# Nanobody designs against an HpcH/HpaI aldolase/citrate lyase domain protein

The target is an HpcH/HpaI aldolase/citrate lyase domain-containing protein from Actinomycetes.

Target sequence: METARSFLFVPGNRPDRFAKAESAGPDLVILDLEDAVAPAEKERALHEVVPWAAAHGRCMVRVNGLSTPWGRSELEALRGAGVPIMLPKSDRVADLLEAAELSGGAPLLALVETPRGVQAASALADSGMVARLALGNVDLAASLGVDPASRAALAAARSALVAASAAASLPGPVDGVTTALDDPDRLVDDLDHAKEMGLTGRLCIHPRQVGPTNTAMSPSPAELAWAQGVLDAEGGGGVVVLDGAMLDAPVFDRARRLVARSRASRIDNI

Starting nanobody, numbered sequentially along the chain: QVQLQESGGGLVQPGGSLRLSCAASGTTDGFFKMGWYRQAPGKERELVASINIWDATEYAESVEGRFTISRDNVKNTLYLQMNSLKPEDTAMYYCRDEVRNSWGQGTQVTVSS

Modelled complex:
């Protein structure tokens, strides 16, 4: 979860697609019980998702929110499944606490997709109950009355999530979806923008988005060389200078995260 | 800006069928979530059916089993197949991009003998 680059949604009522989603090579498959599943099918989808999640280590589940008829029972059913949970419409620390209690302490990915959630991002990140933040650009944009692809309209939300994550010593947040499924240049541009802003992963809604996302969200050779140089310079405390620049705790922390992400990238394709 | 244009409305006898279309232009992103709405004279506009990018659908109780929403990703077109039409289905029908809050101009469906 911490170093995951790509998160591929698959409808929880389509167990025929679970293995295909896994074979596309995402760092995590998101078995979806929320928007990808019609209300009449949500209970059946849960019965398909729970056994599969318990048997597979590279997945997570997006539950329905706590304000819905399904969310609490879904969280309870996932107790002991050993997979992370995405909590949609995360905007209250109290909801994170309830989700953690119901699920038996499953790692949480807080999906920030409401204006209130953006305003609460620091509190969610500081709660100690989330492993990472993610941006729900489509639902947020709908609430704001803007286009989900507009970088200007969502710049403040992206910056807020990045700042909240950094302040809480969490990985950079996961960016939202690219809905232009037949435009690979759009995905590349969105990935470049996410990197510029400090986001470190992306939500995928089609298998073809996984490969480009994994590539873009992996550290480059130049970034690895820089990070290794920083870590090699780490000594017995105090101020360290490399190439005329001071190295301090934030710089060492960034270098460690880059190396960790590179190691996860080389391992996850097995 | 997304532009939506409905077509396929008309006059039909009770028990008949119509197929509405909604063509989208002004974007290359395709549909994330789309809906059909209707408004009869003197009534509030109501949701008839919706479909999202995963093909999850919802229907109003009054039309369930009679109407089918679908989409063509290649043509960027939304459809509403209306079967077993009743006089109560008489209304102006609108398509909506639920995310962008964009509306079409509407197409009239009239069910009468």
């Amino acid at each position: 979860m911490e170093t995951a680059r790509s998160f591929l949604f698959v409808p929880g009522n389509r167990p025929d697609r679970f293995a295909k989603a896994e074979s596309a090579g995402p760092d995590l498959v998101i078995l979806d019980l929320e928007d990808a599943v019609a209300p009449a099918e949500k209970e059946r989808a849960l019965h398909e998702v729970v056994p599969w999640a318990a048997a597979h280590g590279r997945c997570m589940v997006r539950v329905n929110g706590l304000s819905t008829p399904w969310g609490r029972s879904e969280l309870e059913a996932l107790r002991g499944a050993g997979v992370p949970i995405m909590l949609p419409k995360s905007d209250r620390v109290a909801d994170l606490l309830e989700a953690a209690e119901l699920s038996g302490g499953a790692p949480l990915l807080a999906l920030v997709e409401t204006p209130r959630g953006v305003q609460a991002a620091s509190a969610l990140a500081d709660s100690g109950m989330v492993a990472r933040l993610a941006l729900g650009n489509v639902d947020l944009a709908a609430s704001l009355g803007v286009d989900p692809a507009s970088r200007a309209a969502l710049a403040a939300a992206r910056s807020a999530l990045v700042a909240a994550s950094a302040a809480a010593s969490l990985p950079g947040p996961v960016d939202g979806v690219t809905t232009a499924l037949d435009d690979p240049d759009r995905l590349v541009d969105d990935l470049d923008h996410a990197k510029e802003m400090g986001l470190t992963g992306r939500l995928c809604i089609h298998p073809r988005q996984v490969g480009p996302t994994n590539t873009a969200m992996s550290p480059s050779p130049a970034e690895l060389a820089w990070a290794q140089g920083v870590l090699d310079a780490e000594g017995g405390g105090g101020v360290v200078v490399l190439d005329g620049a001071m190295l301090d705790a934030p710089v060492f922390d960034r270098a460690r995260r880059l190396v960790a992400r590179s190691r996860a990238s080389r391992i996850d394709n097995i | 800006q997304v532009q939506l244009q409905e077509s396929g409305g008309g006059l039909v006898q009770p028990g008949g069928s119509l197929r509405l279309s909604c063509a989208a232009s002004g974007t290359t992103d395709g549909f994330f979530k789309m809906g059909w709405y209707r408004q009869a004279p003197g009534k509030e506009r109501e949701l008839v059916a919706s479909i999202n990018i995963w093909d999850a659908t919802e229907y109003a109780e009054s039309v369930e089993g009679r109407f089918t929403i679908s989409r063509d990703n290649v043509k960027n077109t939304l459809y509403l197949q209306m079967n077993s039409l009743k006089p109560e289905d008489t209304a102006m029908y609108y398509c909506r991009d639920e995310v962008r809050n964009s509306w079409g101009q509407g197409t009239q469906v009239t069910v009468s003998s």

All structures and binding outcomes here come from prediction rather than experiment.

## Design 1: F32G + E58D + R100Y

This design evaluates F32G + E58D + R100Y and is predicted to bind far more loosely than the starting nanobody, the initial template. In the template, CDR1's F32 rests on target V138 and T179, CDR2's E58 on target P39, and CDR3's R100 forms a salt bridge with target D147. The mutations remove a ring, shorten an acid and neutralize a charge. No reliable pose emerges, and their effects cannot be separated.

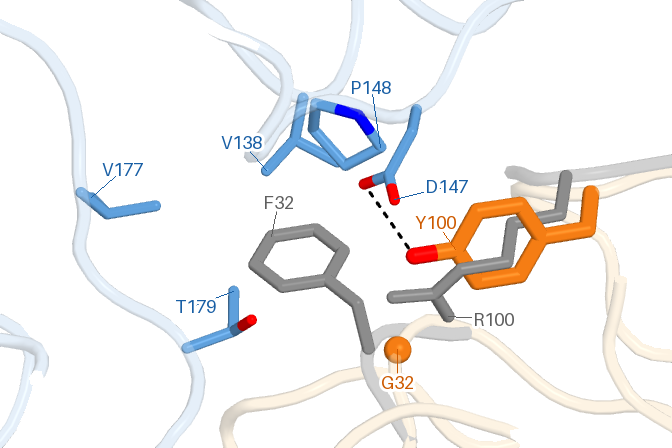
R100Y and F32G near target V138, D147 and T179, with old side chains gray, new ones orange and target residues blue. These views use one predicted model apiece and draw its polar contacts as dashes; some don't hold up in repeat predictions, and the text doesn't count them.

## Design 2: D29N + F32G

Grafting D29N + F32G onto the template greatly loosens its predicted grip. CDR1's D29 sits near the like-charged target D147 but pairs with target R186. Asparagine would relieve the repulsion while forfeiting the salt bridge, and glycine again strips away the F32 ring. The model finds no convincing placement.

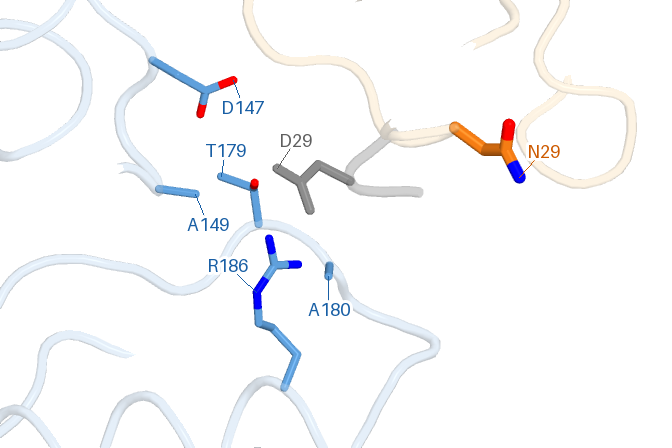
D29N overlaid on the template's pose, near target D147 and R186.

## Design 3: T28E + V99L + R100L

Versus the template, T28E + V99L + R100L is predicted to bind much worse. CDR1's T28 only grazes target A180, D183 and R186, while CDR3's V99 nestles against target V138 and P148. The new pose is uncertain. Losing R100's pairing with D147 is a plausible cost, though either other mutation could contribute.

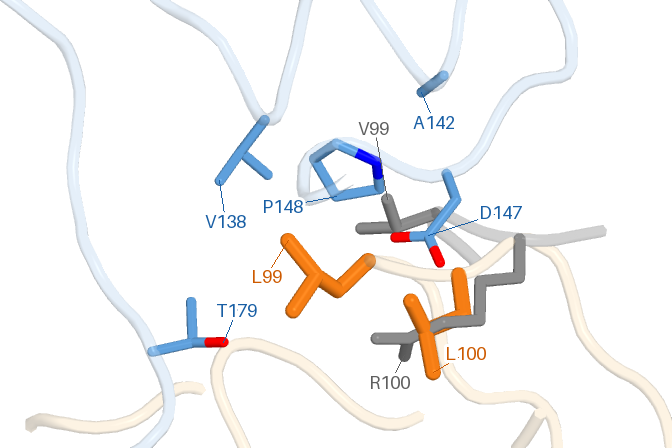
V99L and R100L near target V138, D147 and P148.

## Design 4: D29L + F32V + N52H

With D29L + F32V + N52H, the modelled binder is far weaker than the template and lacks a dependable pose. Leucine cannot pair with target R186, and valine offers V138 and T179 less surface than a ring. The bulkier histidine may also disturb the hydrogen bond from CDR2's N52 to the backbone of target D35.

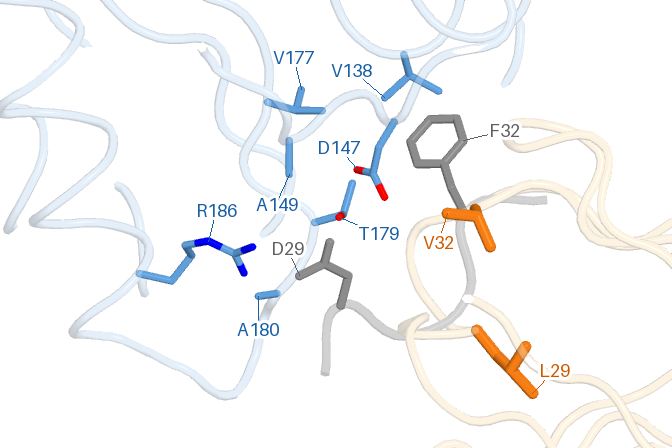
D29L and F32V overlaid on the template's pose, near target V138, T179 and R186.

## Design 5: D29Q + E58H

Adding D29Q + E58H to the template sharply weakens its computed hold, leaving its placement unresolved. Both mutations replace acids: D29 pairs with target R186, and E58 leans on target P39. Since binder F32 and R100 are intact, suspicion falls on the lost R186 salt bridge, although E58H remains a candidate.

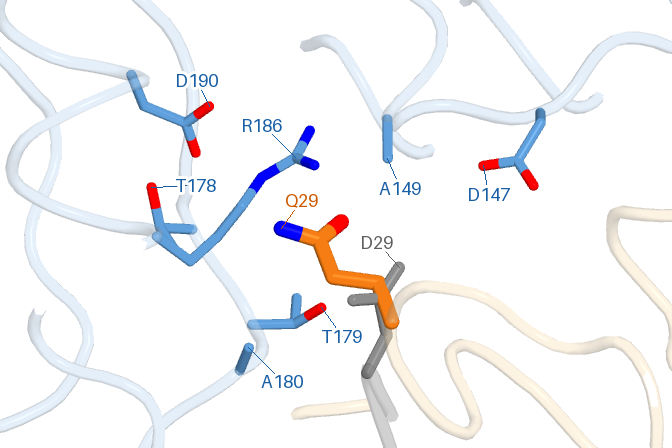
D29Q near target D147, T179 and R186.

## Design 6: F32M + E58M + R100D

Compared with the template, F32M + E58M + R100D is expected to bind far worse, with no trustworthy pose. Methionines replace the ring against target V138 and T179 and the acid against P39. Aspartate at binder position 100 would face target D147, probably turning attraction into repulsion.

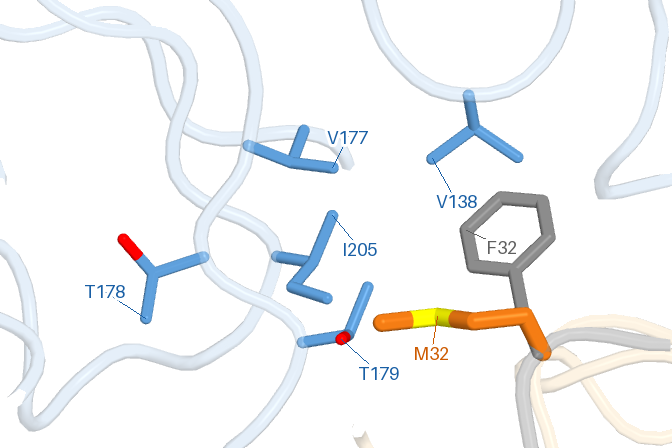
F32M overlaid on the template's pose, near target V138, V177 and T179.

## Design 7: I53Y + A56L + V99I

The combination I53Y + A56L + V99I yields a much looser predicted binder than the template. In CDR2, I53 contacts target L181 and A56 skims the target's D35–A38 loop, while CDR3's V99 meets V138 and P148. All the replacements are larger, so crowding is possible, but without a settled pose it cannot be located.

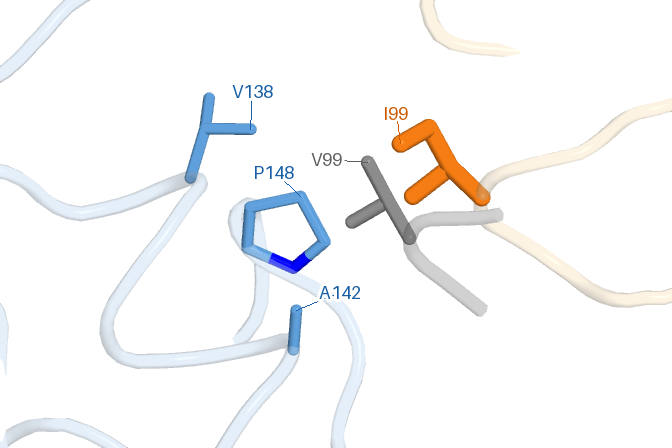
V99I near target V138, A142 and P148.

## Design 8: T28K + K33R + A56V

Grafting T28K + K33R + A56V onto the template improves its predicted grip, and this becomes the new template. V56 sits against target A36, V37 and A38, which alanine only skimmed, so a compact hydrophobic side chain seems to suit this loop. CDR1's R33 forms a salt bridge with target D139, where lysine had no lasting contact. K28 merely brushes target A180.

The gain cannot be assigned to one mutation, and it comes despite binder I53 and E58 losing their packing against L181 and P39.

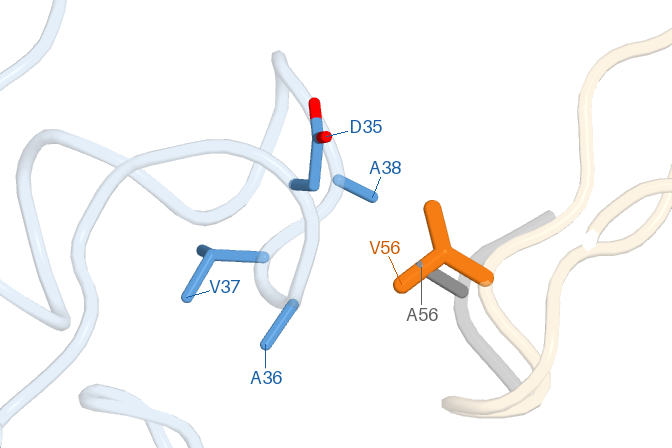
A56V beside target D35, A36, V37 and A38.

## Design 9: F32L + R33K + V56T

Versus the new template, F32L + R33K + V56T is modelled to bind far worse, and its pose is unreliable. The changes look conservative, yet each alters a contact. Leucine removes the flat ring against target V138 and T179, lysine may not hold D139, and threonine brings a hydroxyl to the nonpolar side chains of A36–A38.

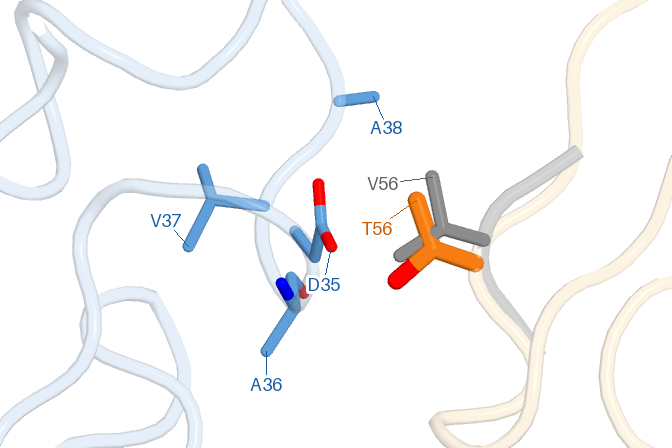
V56T beside the target's D35–A38 loop.

## Design 10: D29E + V56S + R100K

Here D29E + V56S + R100K is evaluated, and predicted binding falls far below the template's, with no clear placement. The charges facing target R186 and D147 are preserved, but their reach and shape change. Either that geometry matters, or serine gives up too much of valine's contact with A36–A38, or both.

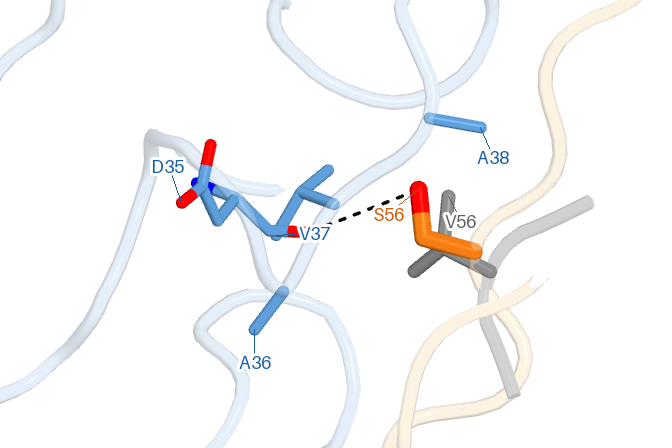
V56S beside the target's D35–A38 loop.

## Design 11: D29H + N52H + W54T

Putting D29H + N52H + W54T on the template greatly reduces its predicted hold. CDR2's W54 spans target F9, P11, A36 and I205, a hydrophobic patch that threonine is probably too small to cover. The histidines also replace the partners of target R186 and the D35 backbone. No credible pose is available to distinguish these losses.

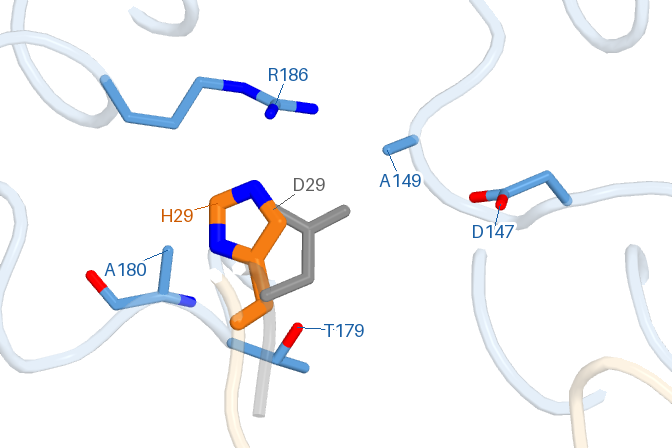
D29H overlaid on the template's pose, near target D147 and R186.

## Design 12: D29L + V56D + V99Y

Against the template, D29L + V56D + V99Y is computed to bind much worse and cannot be placed with confidence. Leucine drops the pairing with target R186, and aspartate brings charge to A36–A38. Tyrosine may be too large for the site where V99 now meets target V138, A142 and P148.

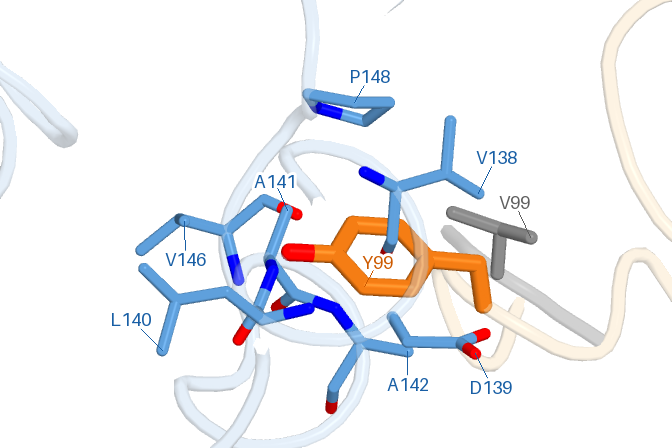
V99Y overlaid on the template's pose, near target V138, A142 and P148.

## Design 13: F32W + N52S

The pair F32W + N52S gives a binder predicted to be about as tight as the template, which is retained. W32 keeps target V138 and T179 and extends to V177, while the backbone of binder G30 gains hydrogen bonding to T179. S52 loses asparagine's bond to the D35 backbone. Gains and losses may cancel, but the site evidently has room for a larger aromatic ring.

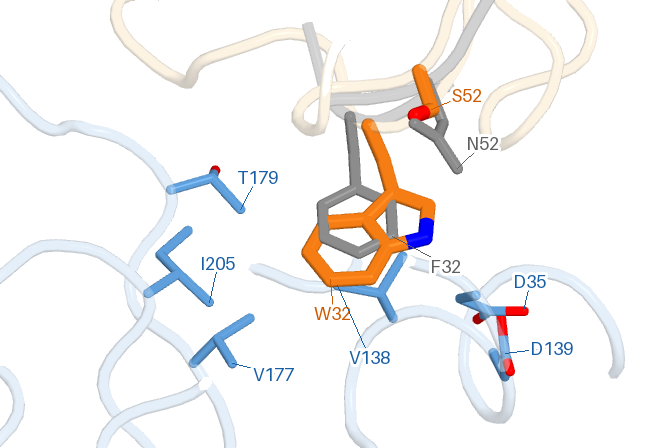
F32W and N52S near target D35, V138, V177 and T179.

## Design 14: F32I + V99R

Introducing F32I + V99R into the template markedly loosens its predicted grip, and no firm pose results. Isoleucine replaces the ring against target V138 and T179, and arginine brings a long, charged chain to nonpolar V138, A142 and P148. Both could spoil packing around V138.

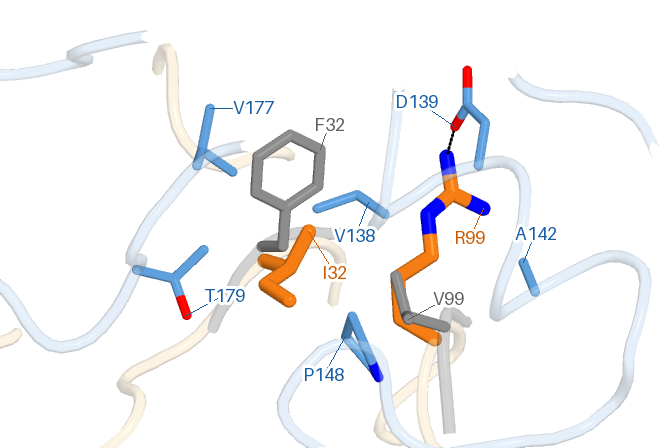
V99R and F32I near target V138, A142, P148 and T179.

## Design 15: K28F + I53D

Relative to the template, K28F + I53D is predicted to bind far worse, with an undetermined pose. K28 only brushes target A180, and I53 only grazes L181 and I205, so the contacts do not explain a loss this large. Placing a charge beside those hydrophobic residues is one possible cost.

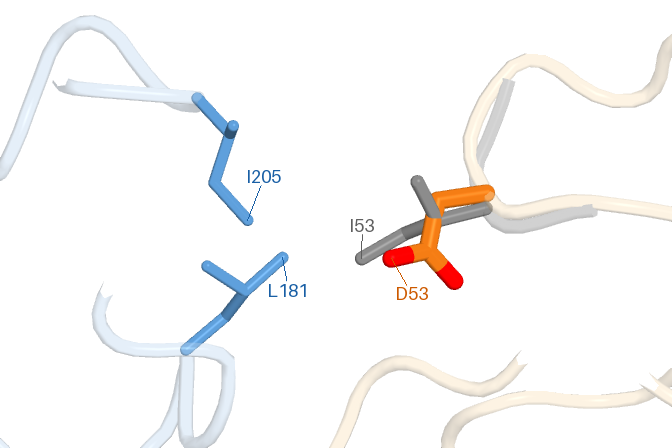
I53D overlaid on the template's pose, near target L181 and I205.

## Design 16: G30V + F31L

With G30V + F31L, the binder is predicted to be tighter than the template and replaces it. Neither original CDR1 residue has a lasting target contact. V30 now lies against target L181 and makes a main-chain hydrogen bond with T179, while L31 still makes no steady contact. Binder D29 also gains a hydrogen bond to T179, and R100 settles against P148. Valine may both cover L181 and stiffen CDR1, though an indirect contribution from F31L is possible.

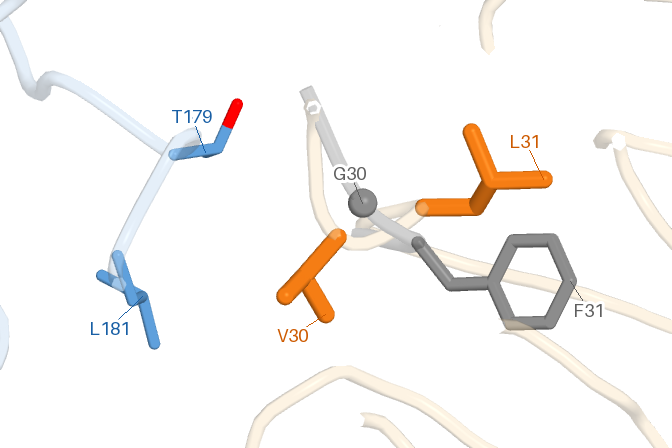
G30V and F31L near target T179 and L181.

## Design 17: F32W + D55G + V99I

Grafting F32W + D55G + V99I onto the template strengthens its predicted grip, and all three are kept. W32 adds target V177 and I205 to V138 and T179, plausibly filling the site more fully. I99 retains valine's contacts with V138, A142 and P148, and CDR2 position 55 has no steady contact before or after. Binder D29 is no longer close to target D147, while R33 loses its salt bridge with D139.

No mutation is isolated. F32W appears in the neutral design 13 and V99I in the much weaker design 7, so their companions and background seem to matter.

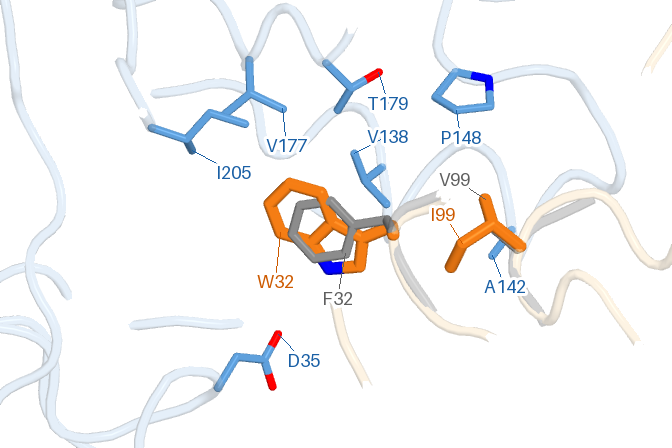
F32W and V99I near target V138, A142, P148, V177 and I205.

## The resulting nanobody

Design 17 is the best overall, with a confidently modelled interface and far better predicted binding than the start. It carries T28K + G30V + F31L + F32W + K33R + D55G + A56V + V99I. In this model, binder K28 also forms a salt bridge with target D183, and D29 hydrogen-bonds to the backbone of target A180.

Final sequence: QVQLQESGGGLVQPGGSLRLSCAASGTKDVLWRMGWYRQAPGKERELVASINIWGVTEYAESVEGRFTISRDNVKNTLYLQMNSLKPEDTAMYYCRDEIRNSWGQGTQVTVSS

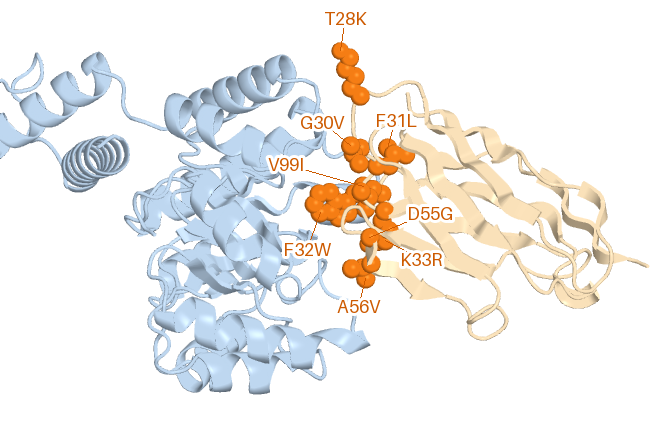
The whole final complex, with the target pale blue, the binder pale orange and side chains that differ from the start as orange spheres.

## What the target wants from a binder

The predictions favor large aromatics at binder positions 32 and 54, with W32 covering target V138, V177, T179 and I205, and W54 covering F9, P11, A36 and I205. Around them, they favor compact, branched hydrophobics: V30 against L181, V56 against A36–A38, and valine or isoleucine at 99 against V138, A142 and P148.

The favored polar anchors are binder D29 with target R186 and binder R100 with target D147. Every design replacing either is predicted to be far weaker, even with the charge preserved. Hydrogen bonds from CDR1 to T179 and the K28–D183 pair appear to add support. The N52 bond to D35 and the R33–D139 pair seem more negotiable.

The predictions argue against non-aromatic residues at 32, a small residue at 54, polar residues at 56, tyrosine or arginine at 99, and an acid at 53. Because every design changes several positions together, these preferences are inferences from combinations.